# Editing a minibinder against ribonuclease VapC

The target is ribonuclease VapC from Methanomicrobia, or possibly one domain of it.

Target sequence: MKKYDIFLDASALVAYFNIEDEFHKVATEIIDTEQINLNLYTCDVTVLELQYVLWKKTDLPTAIDKTLGLVEAKDVTVLVSDIDDILSELEIFKLHPMPSFDALICSIMSRQGIELLVSFDREHFDAVNGIVRVESLKELKVKIGKK

Starting binder, 94 residues: KLGGKKDYPPEIGKALRKIRIDTIELYVEQAKKSDDKDYYINNALDSLIDMIDDAEENNEEYTEEEKERLYKIRGSIAEEYPDEFLEYMKRRSR

Folding the sequences together gives this model.
Amino acid sequence: MKKYDIFLDASALVAYFNIEDEFHKVATEIIDTEQINLNLYTCDVTVLELQYVLWKKTDLPTAIDKTLGLVEAKDVTVLVSDIDDILSELEIFKLHPMPSFDALICSIMSRQGIELLVSFDREHFDAVNGIVRVESLKELKVKIGKK
Amino acid sequence: KLGGKKDYPPEIGKALRKIRIDTIELYVEQAKKSDDKDYYINNALDSLIDMIDDAEENNEEYTEEEKERLYKIRGSIAEEYPDEFLEYMKRRSR
């Protein structure tokens, strides 16, 4: 069964880990699916953003607990950013002004050859060439398999 | 579900265990401040009992200090939150 590389941004991870999030059910359906063989990716800056947002939305021990769970999870690869990723995000930012963390994600995805993104941010990623943003399992199935 | 456990070098593994044990204590502290103490005690016990089970299965990876700390926290929760502790252990039994 073919494996598909997919990147999770902070909105997807916050939705997954916070049961009160309006997208919790949808994020869980995508991330926990057994219908598609997924290689899950995120990056170091996204983990830090998750930590901050969970702390603000819940409490200190919950933010630490969930962040540790993500970092230790065998099923997700946490990519490490470097100076080359920052330089590349500045080129993306020049062409498509957007939040710096979003541009950094695009830079890292490009370097890794990852086209699929789970994100509930409708404002910025859709303008970036080479990024296919999905916000549901149904949409993901359409984008990968034409089923 | 995000699951499984990565292999880390021993020094990283030790740091992760310390943070997890510290976080169990933070859950207990949060319970003291909260009207929803069941939520925080259940989360503390989930992490705590998972670590105790892991320590019993993987004995040589845990120091005696780490094991003593885990058992001390369990005893403290059982003493301070006896109803919550018994209810949790009943649900987890087997």

The site includes a helical stretch from target Leu60 to Glu72, the following loop through Val76, and a patch around Tyr16 and Ile31. The binder lays its first helix along that stretch, while its N-terminal loop reaches the target's loop and patch. Edits always refer to binder residues. Every structure, and every gain, loss or tie, is a computational estimate rather than a measurement.

## Leu2Asp + Lys6Arg

Benchmarked against the starting design, Leu2Asp + Lys6Arg ranks far lower for predicted binding. No reliable complex emerges. In the start, Leu2 rests against target Tyr16, Phe17 and Ile31, and Lys6 hydrogen-bonds to the backbone of target Val71, Ala73 and Val76. Aspartate probably suits the greasy patch poorly, and arginine's broad tip may not fit where lysine's does.

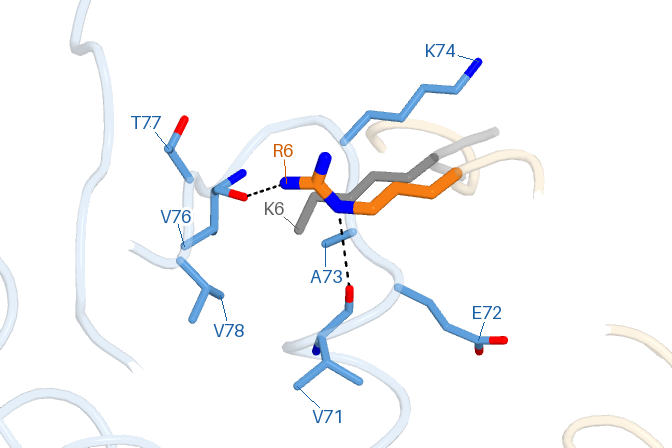
Lys6Arg near target Val71, Ala73 and Val76, with the old side chain gray, the new one orange and target residues blue. These views use one predicted model apiece and draw its polar contacts as dashes; a bond that most other predictions lack is treated as absent in the text.

## Leu16Phe + Pro82Lys

With Leu16Phe + Pro82Lys on the binder, predicted binding goes up. Leu16 reaches only target Glu72, whereas phenylalanine also covers Leu68 and Val71, and binder Lys5 now settles against Glu72. Position 82 makes no lasting contact, so the ring's wider nonpolar coverage is the likelier cause. This becomes the running best.

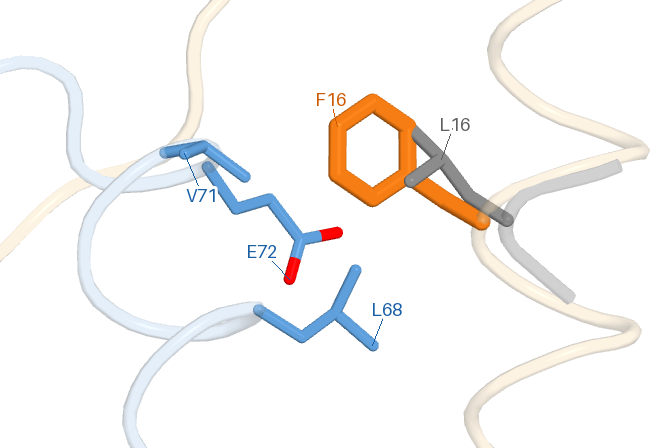
Leu16Phe beside target Leu68, Val71 and Glu72.

## Arg20Gly + Thr23Val

Should the binder carry Arg20Gly + Thr23Val, its affinity is expected to fall. Glycine gives up Arg20's salt bridge to target Glu72 and only grazes Leu68. Valine keeps threonine's contacts with target Ile64 and Asp65 but loses Pro61. Binder Gly4 and Lys5 also lose contacts. The missing arginine plausibly costs most, and neither edit is kept.

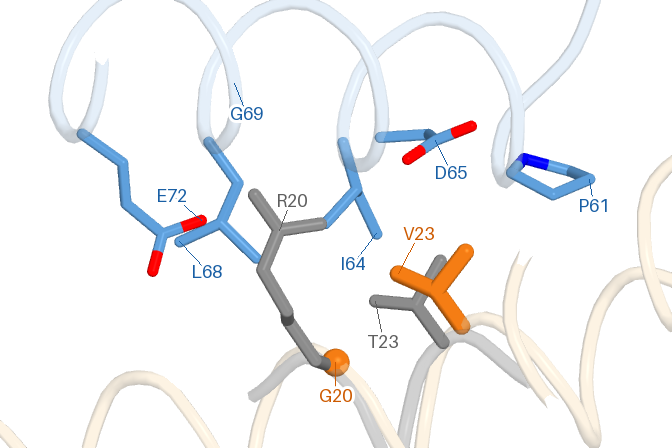
Arg20Gly and Thr23Val with target Ile64, Asp65, Leu68 and Glu72.

## Gly3Tyr + Phe16Asn + Thr23Phe

For Gly3Tyr + Phe16Asn + Thr23Phe, the prediction is a large loss of affinity, with no dependable pose. Gly3 hydrogen-bonds through its backbone to target Lys74 and Asp75, a close approach that tyrosine could obstruct. Asparagine removes the ring at 16, while phenylalanine at 23 may crowd the target helix.

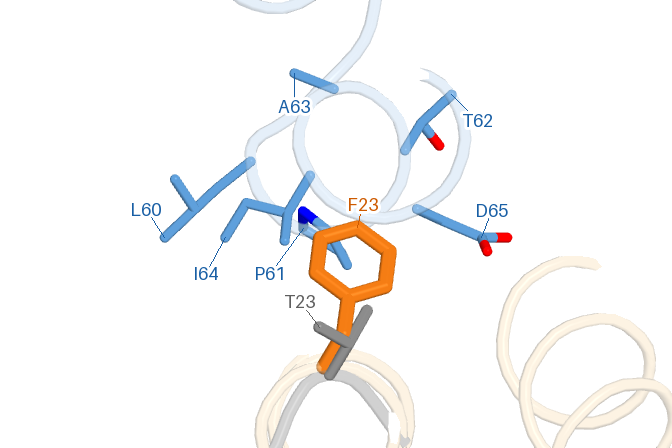
Thr23Phe overlaid on the earlier design's pose, near target Pro61, Ile64 and Asp65.

## Phe16Leu + Asn59Asp + Glu60Ser

Against the running best, Phe16Leu + Asn59Asp + Glu60Ser ranks lower for predicted binding. Leucine again touches only target Glu72, losing Leu68 and Val71, and binder Lys5 loses its contact. Binder positions 59 and 60 have no regular partner before or after. This reversal strengthens the case for Phe16, which stays.

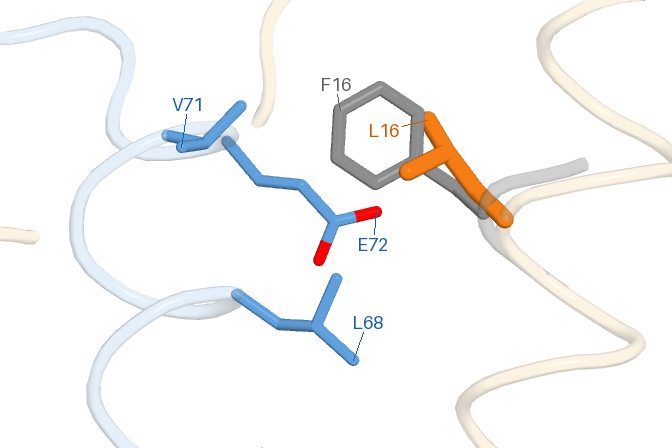
Phe16Leu with target Leu68, Val71 and Glu72.

## Leu2Ile + Arg20Asn

Leu2Ile + Arg20Asn sends predicted binding sharply down, and the complex cannot be placed reliably. Leu2 lies against target Tyr16, Ile31 and Val76; isoleucine is just as nonpolar but branches nearer the backbone, which may spoil the fit. Asparagine is too short and lacks the charge to replace Arg20's salt bridge.

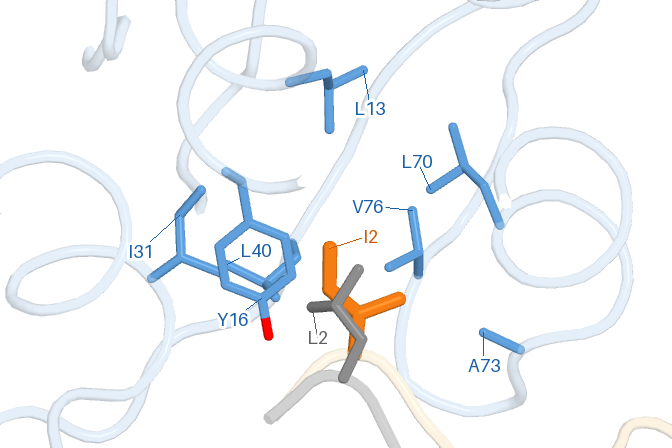
Leu2Ile among target Tyr16, Ile31 and Val76.

## Lys1Tyr + Arg20Ser + Tyr27Phe

If the binder takes Lys1Tyr + Arg20Ser + Tyr27Phe, its modelled affinity falls steeply. No trustworthy pose remains. Serine cannot form Arg20's salt bridge, and phenylalanine lacks the hydroxyl that Tyr27 offers target Asp65. Lys1 bonds to target Asp32 through its backbone, so the effect of tyrosine there is harder to judge.

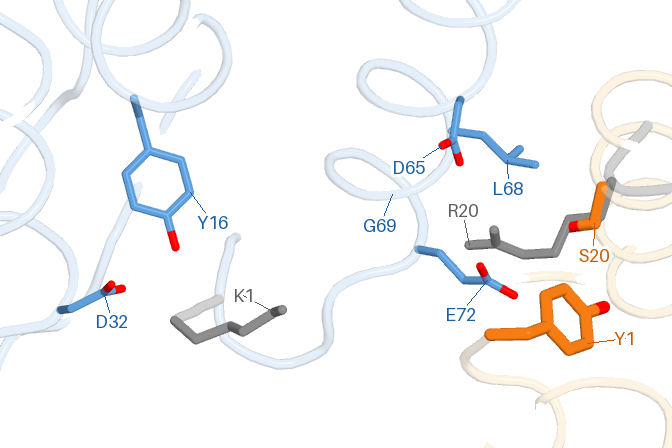
Lys1Tyr and Arg20Ser overlaid on the earlier design's pose, near target Asp32, Leu68 and Glu72.

## Lys6Arg + Phe16Gln + Leu26Val

The predicted outcome of Lys6Arg + Phe16Gln + Leu26Val is a large loss of affinity, without a credible pose. Arginine may disturb Lys6's hydrogen bonds, glutamine puts a polar group over target Leu68 and Val71, and valine shortens the side chain that meets target Leu60 and Pro61. Any of these could contribute.

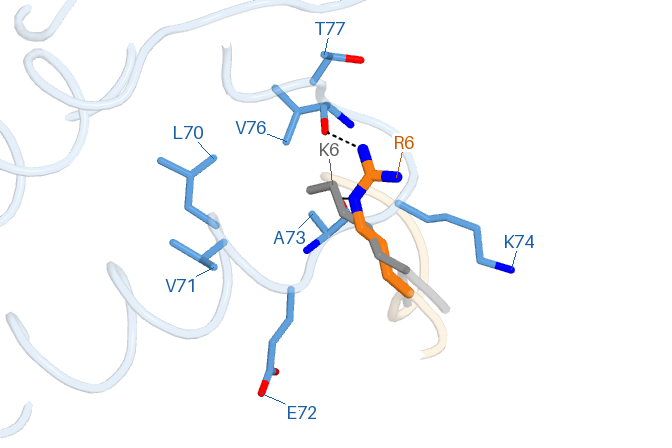
Lys6Arg beside target Val71, Glu72, Ala73 and Val76.

## Thr23Val + Ser47Tyr + Ile77Ala

Compared with the running best, Thr23Val + Ser47Tyr + Ile77Ala ranks higher for predicted binding. Ser47 has no stable partner, but tyrosine reaches from the second helix to lie against target Asp65 and hydrogen-bond to it, plausibly driving the gain. Binder Gln30 adds a contact with target Asp59, while position 77 stays off the interface.

Val23 again holds target Ile64 and Asp65 without Pro61. Its presence here suggests that Arg20Gly caused the earlier decline. All three edits carry forward.

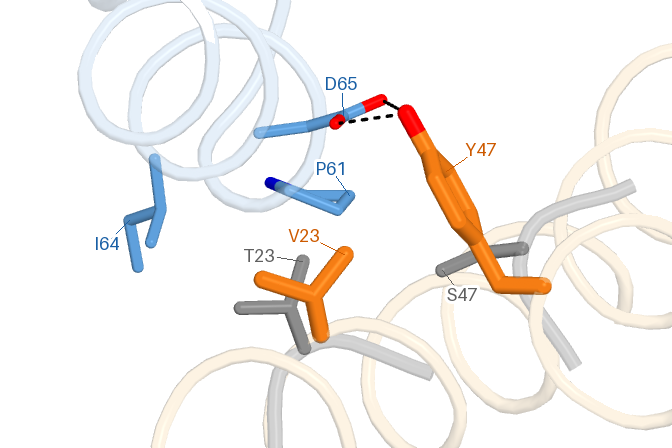
Thr23Val and Ser47Tyr with target Pro61, Ile64 and Asp65.

## Leu2Ile + Lys6Arg + Val23Ser

With Leu2Ile + Lys6Arg + Val23Ser, computed binding drops far below the running best, and the pose is uncertain. Serine offers target Ile64 less nonpolar surface than valine does. The two loop edits have each appeared in heavy losses already, suggesting that similar chemistry may not substitute for shape.

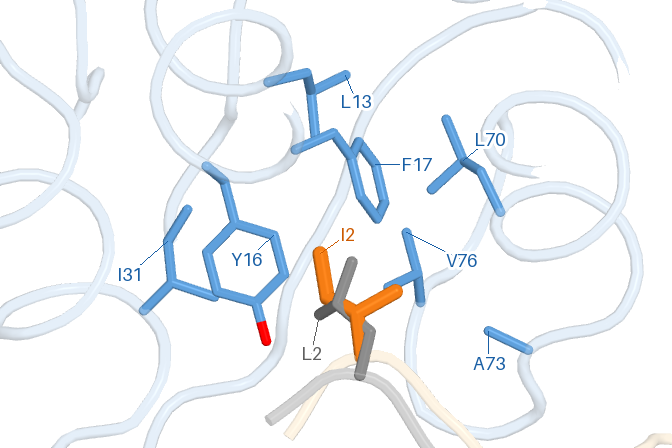
Leu2Ile near target Tyr16, Phe17, Ile31 and Val76.

## Leu2Glu + Tyr8Phe + Arg20Gln

Should the binder carry Leu2Glu + Tyr8Phe + Arg20Gln, its affinity is predicted to plunge. No convincing complex forms. Glutamate brings charge to Leu2's nonpolar patch, and phenylalanine cannot make Tyr8's hydrogen bond to the backbone of target Val71. Neutral glutamine forfeits Arg20's salt bridges, here to both target Asp65 and Glu72.

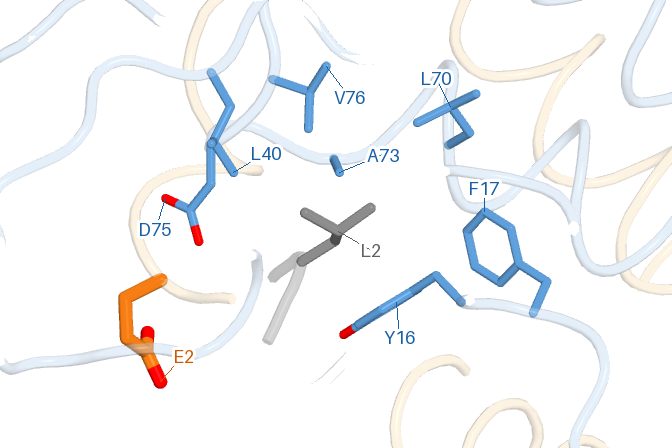
Leu2Glu overlaid on the earlier design's pose, near target Tyr16, Phe17 and Val76.

## Ile24Val + Glu87Lys

For Ile24Val + Glu87Lys, the prediction is essentially no change in affinity. Neither position keeps in touch with the target before or after, which probably explains why even a charge reversal matters little. The running best stands.

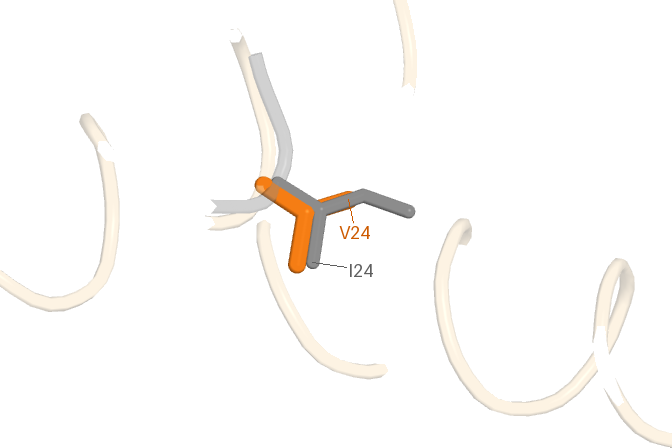
Ile24Val, with no target residue close enough to be drawn.

## Gly3Gln + Lys5Tyr + Gln30His

Benchmarked against the running best, Gly3Gln + Lys5Tyr + Gln30His ranks much lower for predicted binding. The binder finds no well-defined position. A side chain at 3 may again obstruct the backbone pairing, and tyrosine removes Lys5's salt bridge to target Glu72. Histidine could also alter Gln30's fit against target Asp59 and Pro61.

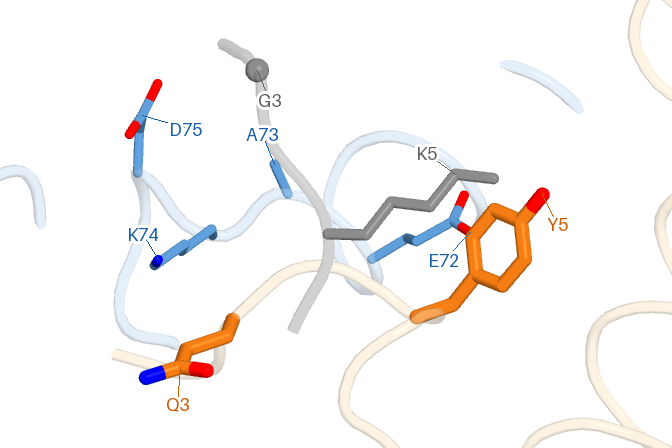
Gly3Gln and Lys5Tyr overlaid on the earlier design's pose, beside target Glu72, Lys74 and Asp75.

## Lys1Pro + Ala15Arg + Asn59Asp

Lys1Pro + Ala15Arg + Asn59Asp moves predicted binding up. Proline loses Lys1's backbone hydrogen bond to target Asp32 and only brushes target Tyr16, Asp32 and Asp75. Binder positions 15 and 59 make no lasting contact either way, so the contacts do not explain the gain. This becomes the running best.

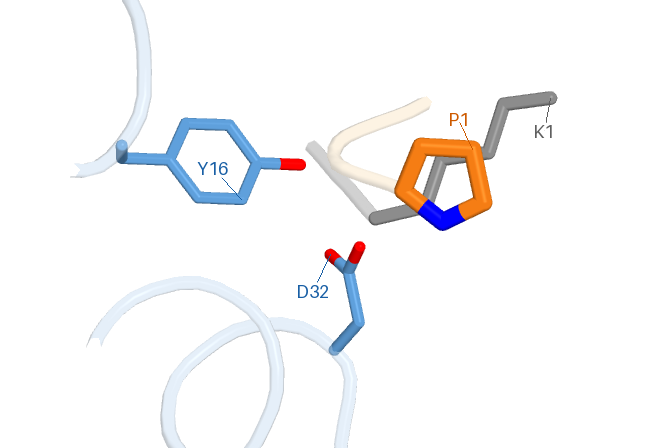
Lys1Pro near target Tyr16 and Asp32.

## Lys6Pro + Arg20Gly + Leu26Phe

If the binder takes Lys6Pro + Arg20Gly + Leu26Phe, its expected affinity falls sharply, with no reliable pose. Proline has neither lysine's amino group nor a backbone NH to donate hydrogen bonds. Glycine removes Arg20's salt bridge, and phenylalanine may be too bulky against target Leu60 and Pro61.

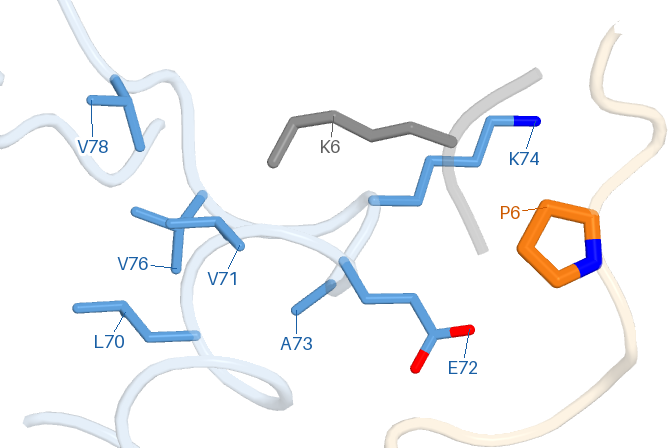
Lys6Pro overlaid on the earlier design's pose, beside target Val71, Glu72, Ala73 and Val76.

## What this target wants from a binder

The best candidate overall combines Lys1Pro + Ala15Arg + Leu16Phe + Thr23Val + Ser47Tyr + Asn59Asp + Ile77Ala + Pro82Lys. Its predicted binding is far better than the start's, and its interface is modelled with confidence.

Final sequence: PLGGKKDYPPEIGKRFRKIRIDVIELYVEQAKKSDDKDYYINNALDYLIDMIDDAEENDEEYTEEEKERLYKIRGSAAEEYKDEFLEYMKRRSR

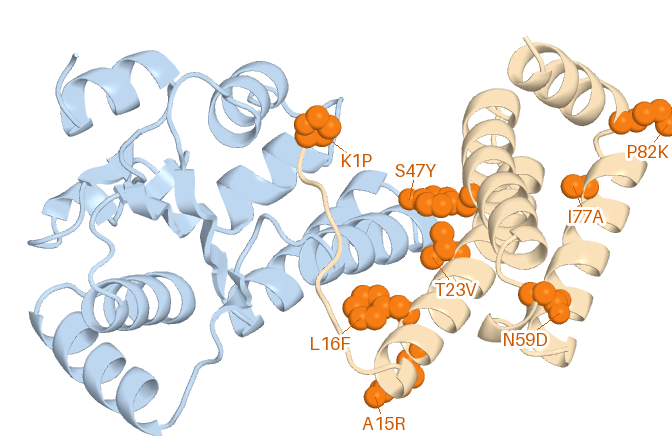
The final complex, with the target pale blue, the binder pale orange and side chains that differ from the start as orange spheres.

In the binder's loop, the predictions favor Leu2 on the nonpolar patch, Gly3 and Gly4 for backbone pairing, Lys5 beside target Glu72, and Lys6 and Tyr8 bonding to the target's backbone.

Along the first helix, they favor aromatic Phe16 over target Leu68 and Val71, with Ile19 alongside and positively charged Arg20 reaching Glu72. Compact Val23 meets target Ile64, and Leu26 covers Leu60 and Pro61. The target's aspartates pair with tyrosine hydroxyls: Asp65 with binder Tyr27 and Tyr47, and Asp59 with binder Tyr40, with Gln30 adjacent.

The predictions argue against replacing binder Leu2, Gly3, Lys6 or Arg20, even conservatively, and against a smaller or polar residue at 16. Because every candidate combines edits, these preferences for individual positions remain inferences.